# Substitutions in a helical minibinder against MntR

The surface that this binder covers on MntR, a bacterial transcriptional regulator, is mostly helical and lies toward the C-terminal end of the sequence. It has a small nonpolar patch, flanked by polar and charged side chains. The binder is a 74-residue miniprotein that lays two helices across it.

Target sequence: MKKAPRPVRKPVRPSALQAESLQQTRREHASETAEDYVEAIADLTATSGEARVVDLARRLGVTHVTVNRTLARLHREGYVRVQPYRAIFLTDTGRKLAEECHHRHGIVVAFLCSLGIPEKSAEIDAEGIEHHVSPATLAAFARHLNR

Starting binder sequence: GEEEEEEEEDERYFNRRKRNHVETARLIRSAIRRIGDPTSPERRRQKEALERLLAREHRHWEAFVAAAERARRQ

The predicted pose of the binder on its target:
Amino acid sequence: MKKAPRPVRKPVRPSALQAESLQQTRREHASETAEDYVEAIADLTATSGEARVVDLARRLGVTHVTVNRTLARLHREGYVRVQPYRAIFLTDTGRKLAEECHHRHGIVVAFLCSLGIPEKSAEIDAEGIEHHVSPATLAAFARHLNR
Amino acid sequence: GEEEEEEEEDERYFNRRKRNHVETARLIRSAIRRIGDPTSPERRRQKEALERLLAREHRHWEAFVAAAERARRQ
């Protein structure tokens, strides 16, 4: 069976620039994953007393295999401590990241609500953008709230 | 020692979390106060959404404090 040829379109940018752009996208995805995991671990610890692989898999909508791979990476990166057959714990670095994410989320949602966006929509939109809100942008949101 | 450093890290984490909670709550209250008595259904909805957000922030803080107390007792 013959596939239709894909449209041939040259990059409008030099190859090195395109490669840098794709690498930045991959780093952003890895960062978003790390943030999601540390937030989930902190929340589960606060509400249930502990975070376990099964709870993370359920909460994040991924398999146990995916959770374990991600936890191995987060362990290497210094965000978590993994104990055999036991709960997952955040390191001090992981707790700092989780707190930063929680703080940012609260300000972003409050800002969106202050613009008149309905609460449910504000929550969804915050989840979609919060990982990319810079410290300068967050400070501007806080200043707007404090007007 | 090592135990003393770990206690200092936990205290810094708790204090950092407390400062952020106080600031977030203050910002939300400031936004609520700016609306005052709502003069339109839109402003009423905005105020109510912010009030629910403030309540959620307080509940999240209370859960954090409870978790921190459980960890200290262990």
């Amino acid at each position: 069976m013959k596939k239709a040829p894909r449209p041939v379109r040259k990059p409008v940018r030099p190859s090195a620039l395109q490669a840098e752009s794709l690498q930045q996208t991959r780093r952003e995805h890895a960062s978003e994953t790390a943030e999601d995991y540390v937030e989930a671990i902190a929340d589960l610890t606060a509400t249930s007393g502990e975070a376990r692989v099964v709870d993370l898999a359920r909460r994040l909508g991924v398999t146990h295999v995916t959770v374990n791979r991600t936890l191995a990476r987060l362990h290497r990166e210094g965000y978590v401590r993994v104990q055999p057959y036991r709960a997952i714990f955040l390191t001090d670095t992981g707790r700092k990241l989780a707190e930063e994410c929680h703080h940012r989320h609260g300000i972003v949602v409050a800002f969106l609500c202050s613009l008149g966006i309905p609460e449910k929509s504000a929550e969804i939109d915050a989840e979609g953008i919060e990982h990319h809100v810079s410290p300068a942008t967050l400070a501007a949101f806080a200043r707007h709230l404090n007007r | 020692g090592e135990e003393e450093e770990e206690e200092e890290e936990d205290e810094r984490y708790f204090n950092r979390r407390k400062r952020n909670h106080v600031e977030t709550a203050r910002l939300i209250r400031s936004a609520i106060r700016r609306i005052g008595d709502p003069t339109s259904p839109e402003r009423r909805r905005q105020k109510e959404a912010l009030e629910r957000l403030l309540a959620r922030e307080h509940r999240h803080w209370e859960a954090f404090v409870a978790a921190a107390e459980r960890a200290r007792r262990q």

The binder's first helix runs past target Asp92, Arg95, Lys96, Glu99 and His103 and reaches the end of the target chain at Asn146 and Arg147. Its second helix covers target Val109, Ala110 and Cys113 and meets Glu119 and Glu123. All structures and outcomes here come from computation, not from laboratory measurement. Each trial makes one substitution in the best design so far and is judged against that design.

## Trial 1: Leucine 50 to aspartate

Changing binder leucine 50 to aspartate reduces predicted binding. Leu50, in the second helix, rests against target Cys113, whereas the aspartate variant cannot be placed reliably on the target. A likely reason is the cost of stripping water from a carboxylate at a nonpolar contact.

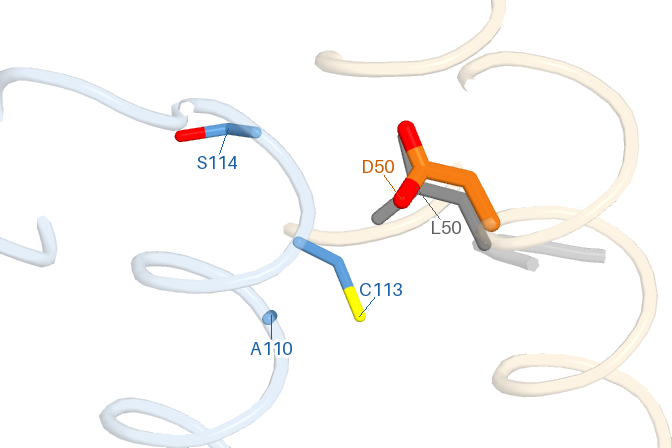
Leucine 50 to aspartate, with the old side chain in gray, the new one in orange and target Ala110, Cys113 and Ser114 in blue. Each close-up shows one of several predicted models, with close polar atoms joined by dashes; the discussion ignores those that don't recur across predictions.

## Trial 2: Glutamate 9 to tyrosine

Glutamate 9 to tyrosine, in the first helix, is predicted to be deleterious. Glu9 lies against target Asp92, bringing two negative charges together. Tyrosine removes that pairing but finds no lasting partner. Elsewhere, binder Gln46 and Glu57 gain hydrogen bonds, while Asp10 loses its salt bridge to target Arg95 and Arg16 leaves target Lys96. Removing a repulsion is apparently not enough here.

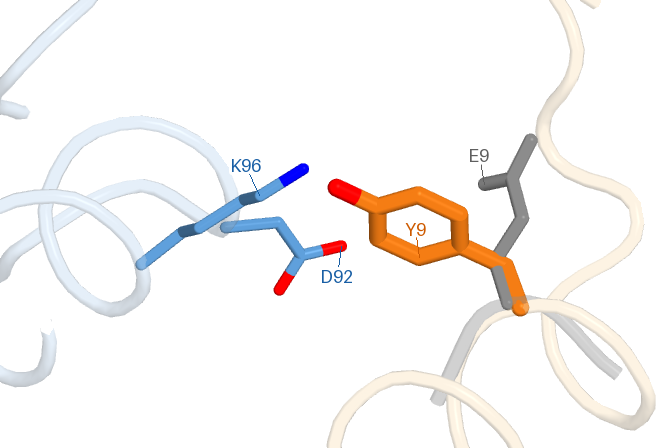
Glutamate 9 to tyrosine near target Asp92 and Lys96, with the old binder laid onto the new pose.

## Trial 3: Arginine 52 to methionine

With arginine 52 changed to methionine, the design is predicted to bind worse. Arg52, in the second helix, forms a salt bridge with target Glu119, which methionine only grazes. Binder Glu9 also loses its packing against target Asp92. Methionine is long and flexible but uncharged, which suggests that the charge matters at this position.

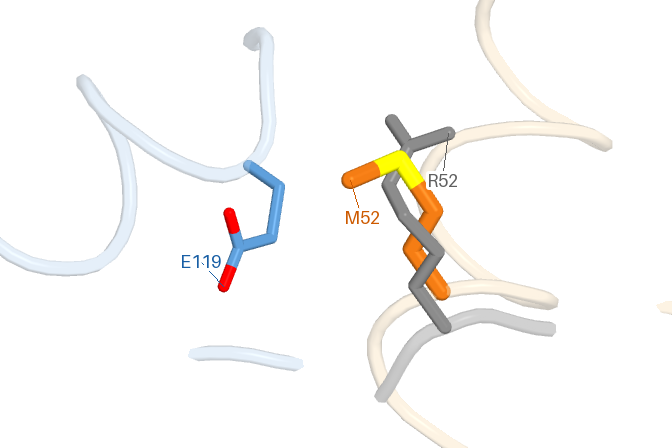
Arginine 52 to methionine beside target Glu119.

## Trial 4: Serine 30 to aspartate

Serine 30 to aspartate greatly reduces predicted binding. Ser30, in the first helix, makes a hydrogen bond to target Asn146, and the variant yields no dependable arrangement of the complex. Aspartate is larger, is charged and cannot donate a hydrogen bond as a hydroxyl can. Any of these differences could be responsible.

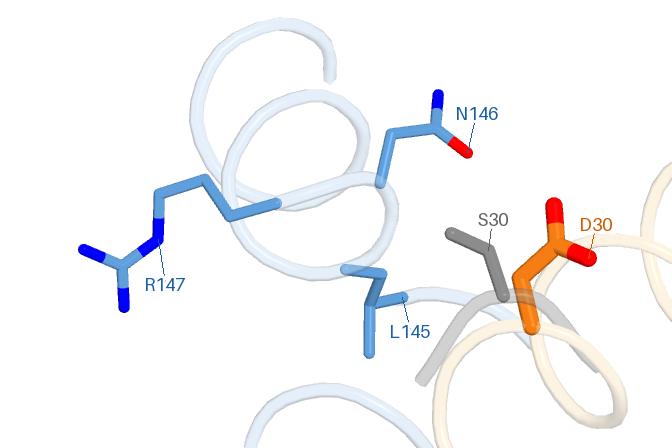
Serine 30 to aspartate near target Leu145, Asn146 and Arg147.

## Trial 5: Arginine 16 to glutamate

Changing arginine 16 to glutamate improves predicted binding. Arg16, in the first helix, lies against target Lys96, although both are positive. Glu16 forms a salt bridge with that lysine, so complementary charge is the likely source of the gain. This variant replaces the starting design as the best design so far.

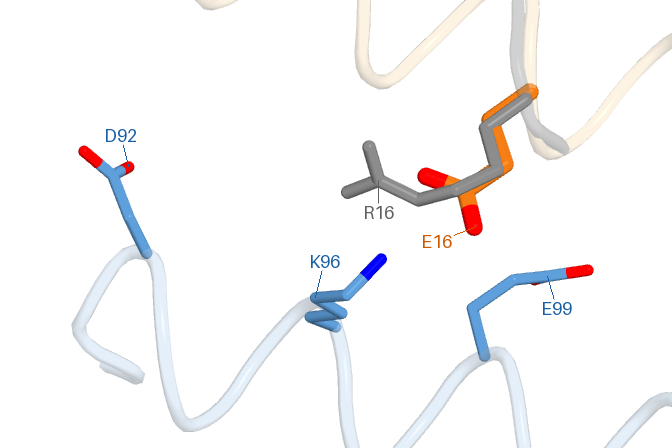
Arginine 16 to glutamate near target Asp92, Lys96 and Glu99.

## Trial 6: Arginine 52 to glutamate

Arginine 52 to glutamate is predicted to be strongly deleterious. The substitution puts an acid where arginine pairs with target Glu119, and the binder's position becomes uncertain. Together with the methionine result, this suggests a preference for positive charge: a neutral side chain gives up the attraction, and a negative one probably adds repulsion.

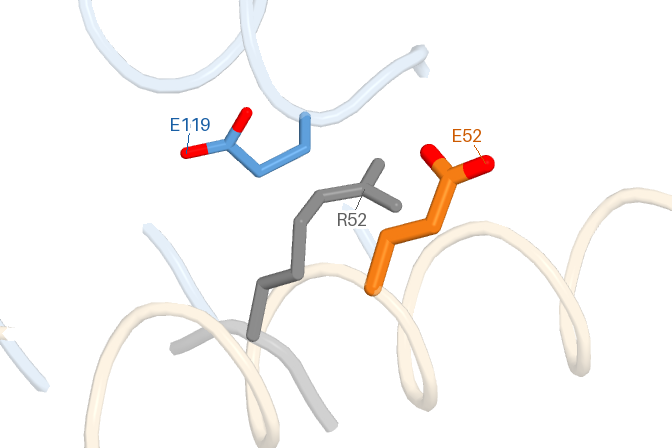
Arginine 52 to glutamate beside target Glu119.

## Trial 7: Arginine 56 to valine

By the model, changing arginine 56 to valine makes the design far less likely to bind. Arg56, one helical turn beyond Arg52, forms a salt bridge with target Glu123. The variant's contacts cannot be read with confidence, but valine has neither the reach nor the charge to replace that interaction.

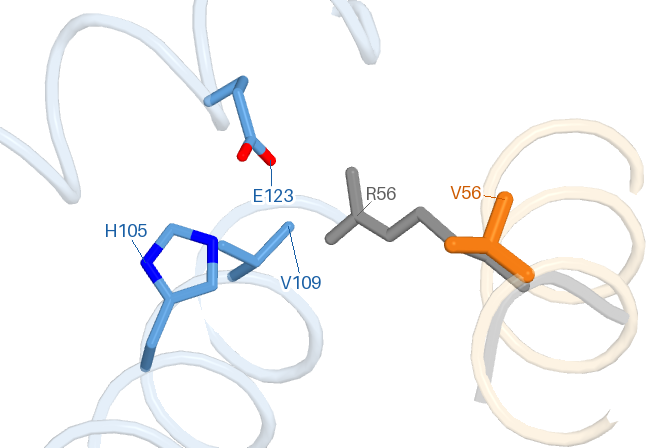
Arginine 56 to valine near target His105, Val109 and Glu123, with the variant laid onto the earlier design's pose.

## Trial 8: Glutamate 9 to arginine

Glutamate 9 to arginine is predicted to be beneficial. Arg9 keeps the contact with target Asp92 and turns a pairing of like charges into a salt bridge. Tyrosine also removes the negative charge yet fares worse, so the gain probably depends on giving Asp92 a suitable partner. Arg9 is carried forward with Glu16.

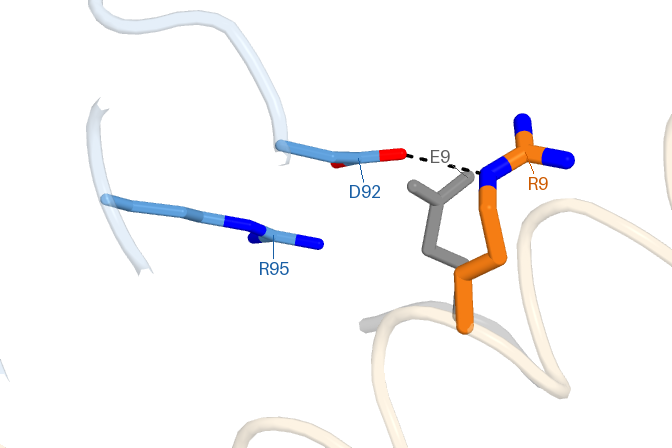
Glutamate 9 to arginine near target Asp92 and Arg95.

## Trial 9: Leucine 53 to valine

Leucine 53 to valine leaves predicted binding essentially unchanged. Either side chain at this second-helix position sits against target Val109 and Ala110, so the patch appears to accept a smaller nonpolar group. Binder Ala49, Arg52 and Arg70 gain contacts while Glu23 loses its hold on target His103, and these shifts may offset one another. The best design so far keeps Leu53.

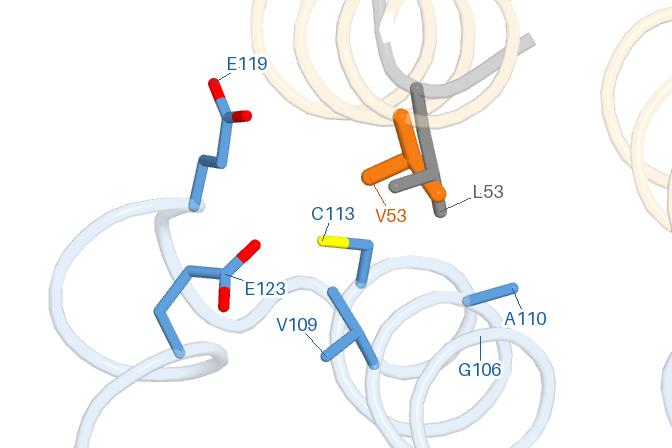
Leucine 53 to valine among target residues including Val109, Ala110 and Cys113.

## Trial 10: Leucine 50 to lysine

With leucine 50 changed to lysine, the design is predicted to bind much worse. Leucine covers target Cys113, whereas lysine leaves the binder without a well-defined placement. Since charges of both signs are unfavorable here, the site probably needs nonpolar character.

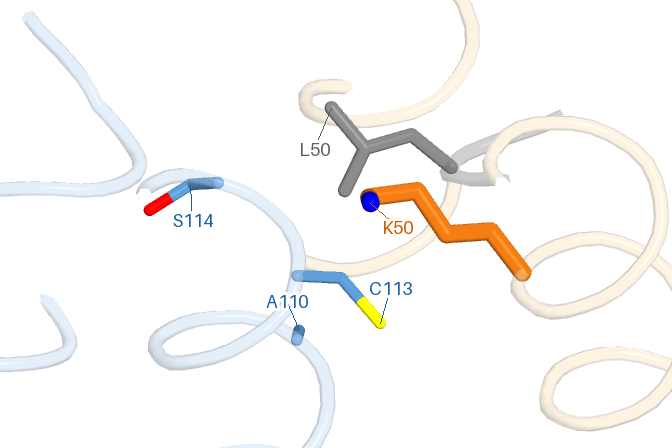
Leucine 50 to lysine near target Ala110, Cys113 and Ser114.

## Trial 11: Arginine 34 to leucine

Changing arginine 34 to leucine sharply reduces predicted binding. Arg34, in the first helix, lies along target Arg147 and makes a hydrogen bond to its backbone, despite their like charges. The leucine variant gives no trustworthy complex. Leucine's side chain cannot make that bond, and the original contacts may be worth more than the repulsion costs.

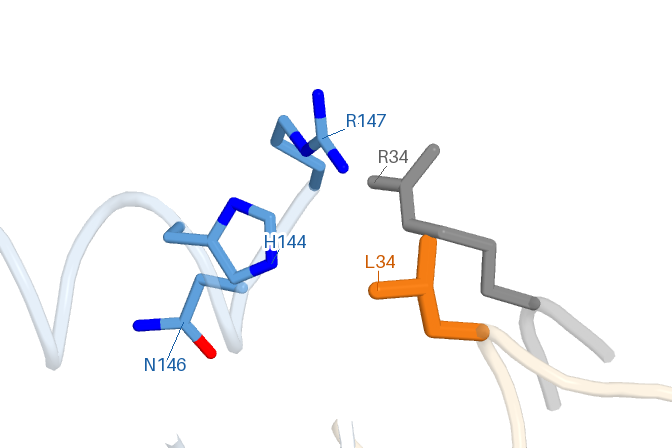
Arginine 34 to leucine near target His144, Asn146 and Arg147.

## Trial 12: Asparagine 20 to serine

Asparagine 20 to serine is predicted to be highly deleterious. From the middle of the first helix, Asn20 makes a hydrogen bond to target Glu99 and fits against both Glu99 and His103. The shorter serine keeps the Glu99 contacts but no longer reaches His103. Binder Arg17 also loses its salt bridge to Glu99, and binder Glu23 its hydrogen bond to His103, although Gln46 gains contact with target Ser114. Asparagine may therefore support a wider polar network.

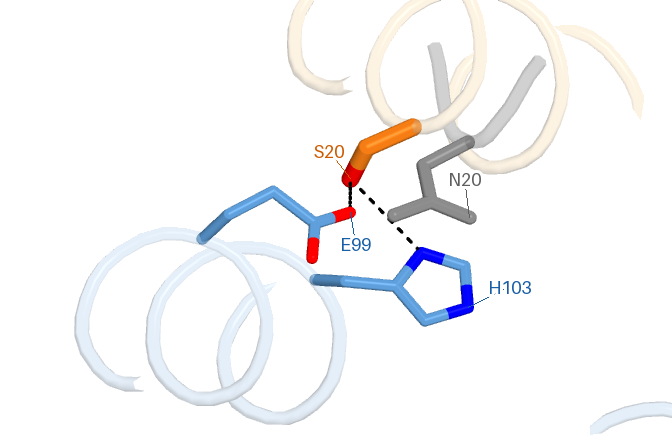
Asparagine 20 to serine beside target Glu99 and His103.

## Trial 13: Asparagine 20 to tyrosine

Changing asparagine 20 to tyrosine makes binding less likely, by the model. Tyr20 touches target Glu100 and His103 but gives up the hydrogen bond to Glu99. Binder Gln46 and Ala49 gain contacts, while Asp10 loses its salt bridge to target Arg95 and Glu23 its bond to target His103. Of the residues tried here, only asparagine engages both Glu99 and His103, which may explain its advantage.

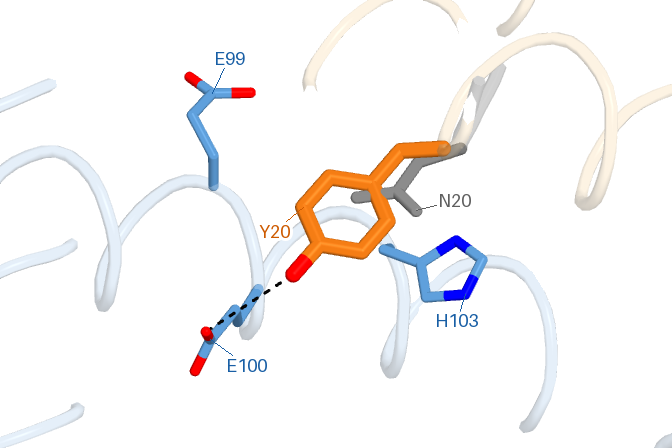
Asparagine 20 to tyrosine near target Glu99, Glu100 and His103.

## Trial 14: Alanine 49 to serine

Alanine 49 to serine reduces predicted binding by a large margin. Ala49, in the second helix, only brushes target Cys113 and Glu119, and serine makes similarly faint contact with these and with Pro118. The hydrogen bond from binder Glu23 to target His103 is lost, but these small changes do not explain so large an effect.

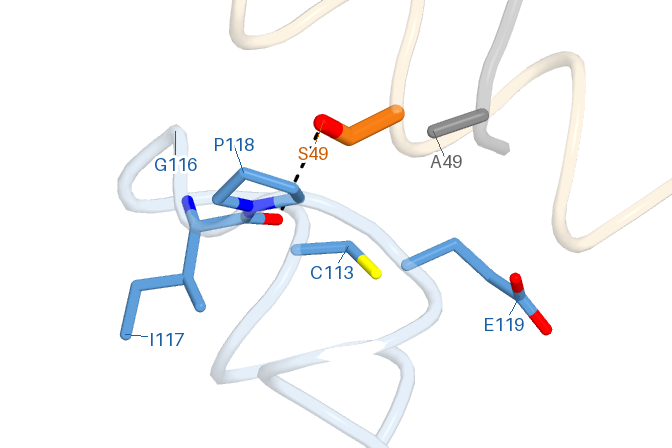
Alanine 49 to serine among target residues including Cys113, Pro118 and Glu119.

## Trial 15: Threonine 24 to arginine

With threonine 24 changed to arginine, the design is predicted to bind better. Thr24, in the first helix, makes a hydrogen bond to target His103. Arginine also makes one, lies against the histidine and reaches target Glu99 to form a salt bridge. These additions seem to outweigh the loss of binder Glu23's hydrogen bond to His103. Arg24 joins Arg9 and Glu16 in the best design so far.

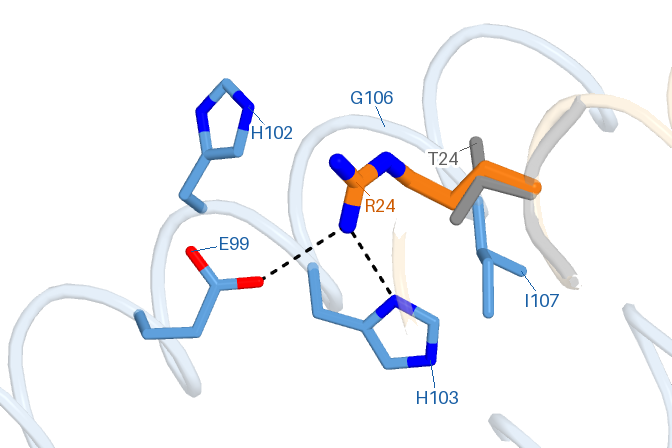
Threonine 24 to arginine among target residues including Glu99, His102 and His103.

## Trial 16: Leucine 50 to phenylalanine

Leucine 50 to phenylalanine is predicted to be neutral. The ring extends the contact from target Cys113 to Ala110 and Ser114, but binder Leu53 loses contact with Ala110 and Cys113. Binder Gln46 trades target Gly116 for a hydrogen bond to the Cys113 backbone, and binder His60 meets target His102. The larger nonpolar residue appears to redistribute packing without a net gain, and Leu50 is retained.

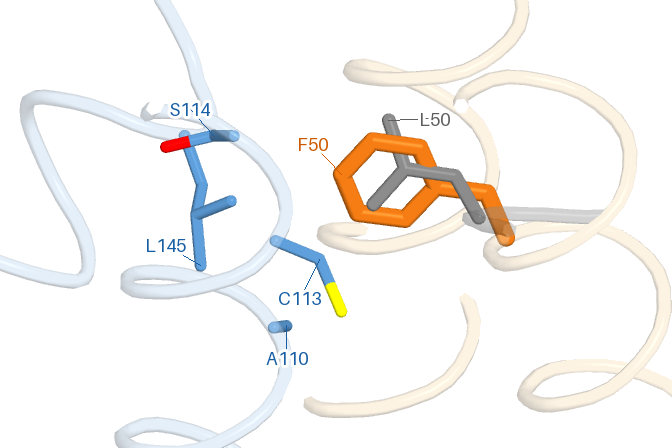
Leucine 50 to phenylalanine near target Ala110, Cys113, Ser114 and Leu145.

## Trial 17: Glutamine 46 to isoleucine

Glutamine 46 to isoleucine greatly reduces predicted binding. Gln46, early in the second helix, makes a hydrogen bond to the backbone of target Ser114 and rests on Gly116 in the adjoining loop. The variant does not settle convincingly onto the target. Exposed backbone at the end of a helix probably suits a flexible amide better than a branched hydrocarbon.

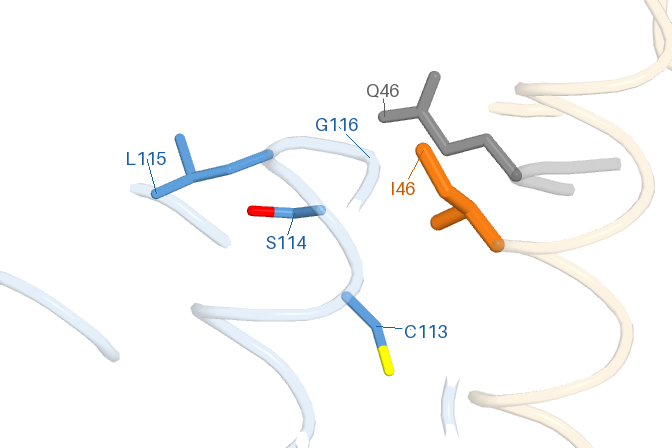
Glutamine 46 to isoleucine near target Cys113, Ser114, Leu115 and Gly116.

## The final design

The best design overall comes from trial 15 and combines glutamate 9 to arginine, arginine 16 to glutamate and threonine 24 to arginine. It is predicted to bind far better than the starting design, and its interface is modelled with confidence.

Final binder sequence: GEEEEEEERDERYFNERKRNHVERARLIRSAIRRIGDPTSPERRRQKEALERLLAREHRHWEAFVAAAERARRQ

Some contacts differ in the final model. Binder Arg9 still lies against target Asp92 and has a backbone hydrogen bond with Arg95, but the salt bridges first seen for Arg9 and Glu16 are not evident, so those explanations remain tentative. Binder Ser30 bonds to the backbone of target Leu145, and Arg34 rests on target Arg147 without the earlier hydrogen bond.

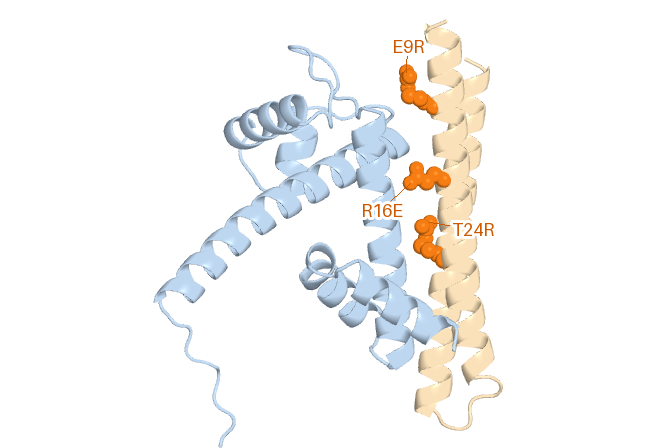
The final complex, with the target in pale blue, the binder in pale orange and the side chains that differ from the start as orange spheres.

## What MntR wants from a binder

Along the binder's first helix, the predictions favor charges matched to their local partners: arginine at 9 by target Asp92, glutamate at 16 near Lys96, and arginine at 24 by Glu99 and His103. They also favor keeping the amide of Asn20, the small hydroxyl of Ser30 and the long polar side chain of Arg34. Binder Leu27 lies against target Ile107, Ala142 and Leu145, though no trial tests its contribution.

Along the second helix, they favor nonpolar residues over target Val109, Ala110 and Cys113, with leucine or phenylalanine at 50 and leucine or valine at 53. Around these, the preferred residues are glutamine at 46, alanine at 49, and arginines at 52 and 56 to pair with target Glu119 and Glu123.

The predictions argue against a charge at binder position 50, an acid at 30 or 52, tyrosine at 9 or 20, serine at 20 or 49, and nonpolar replacements at 34, 46, 52 or 56.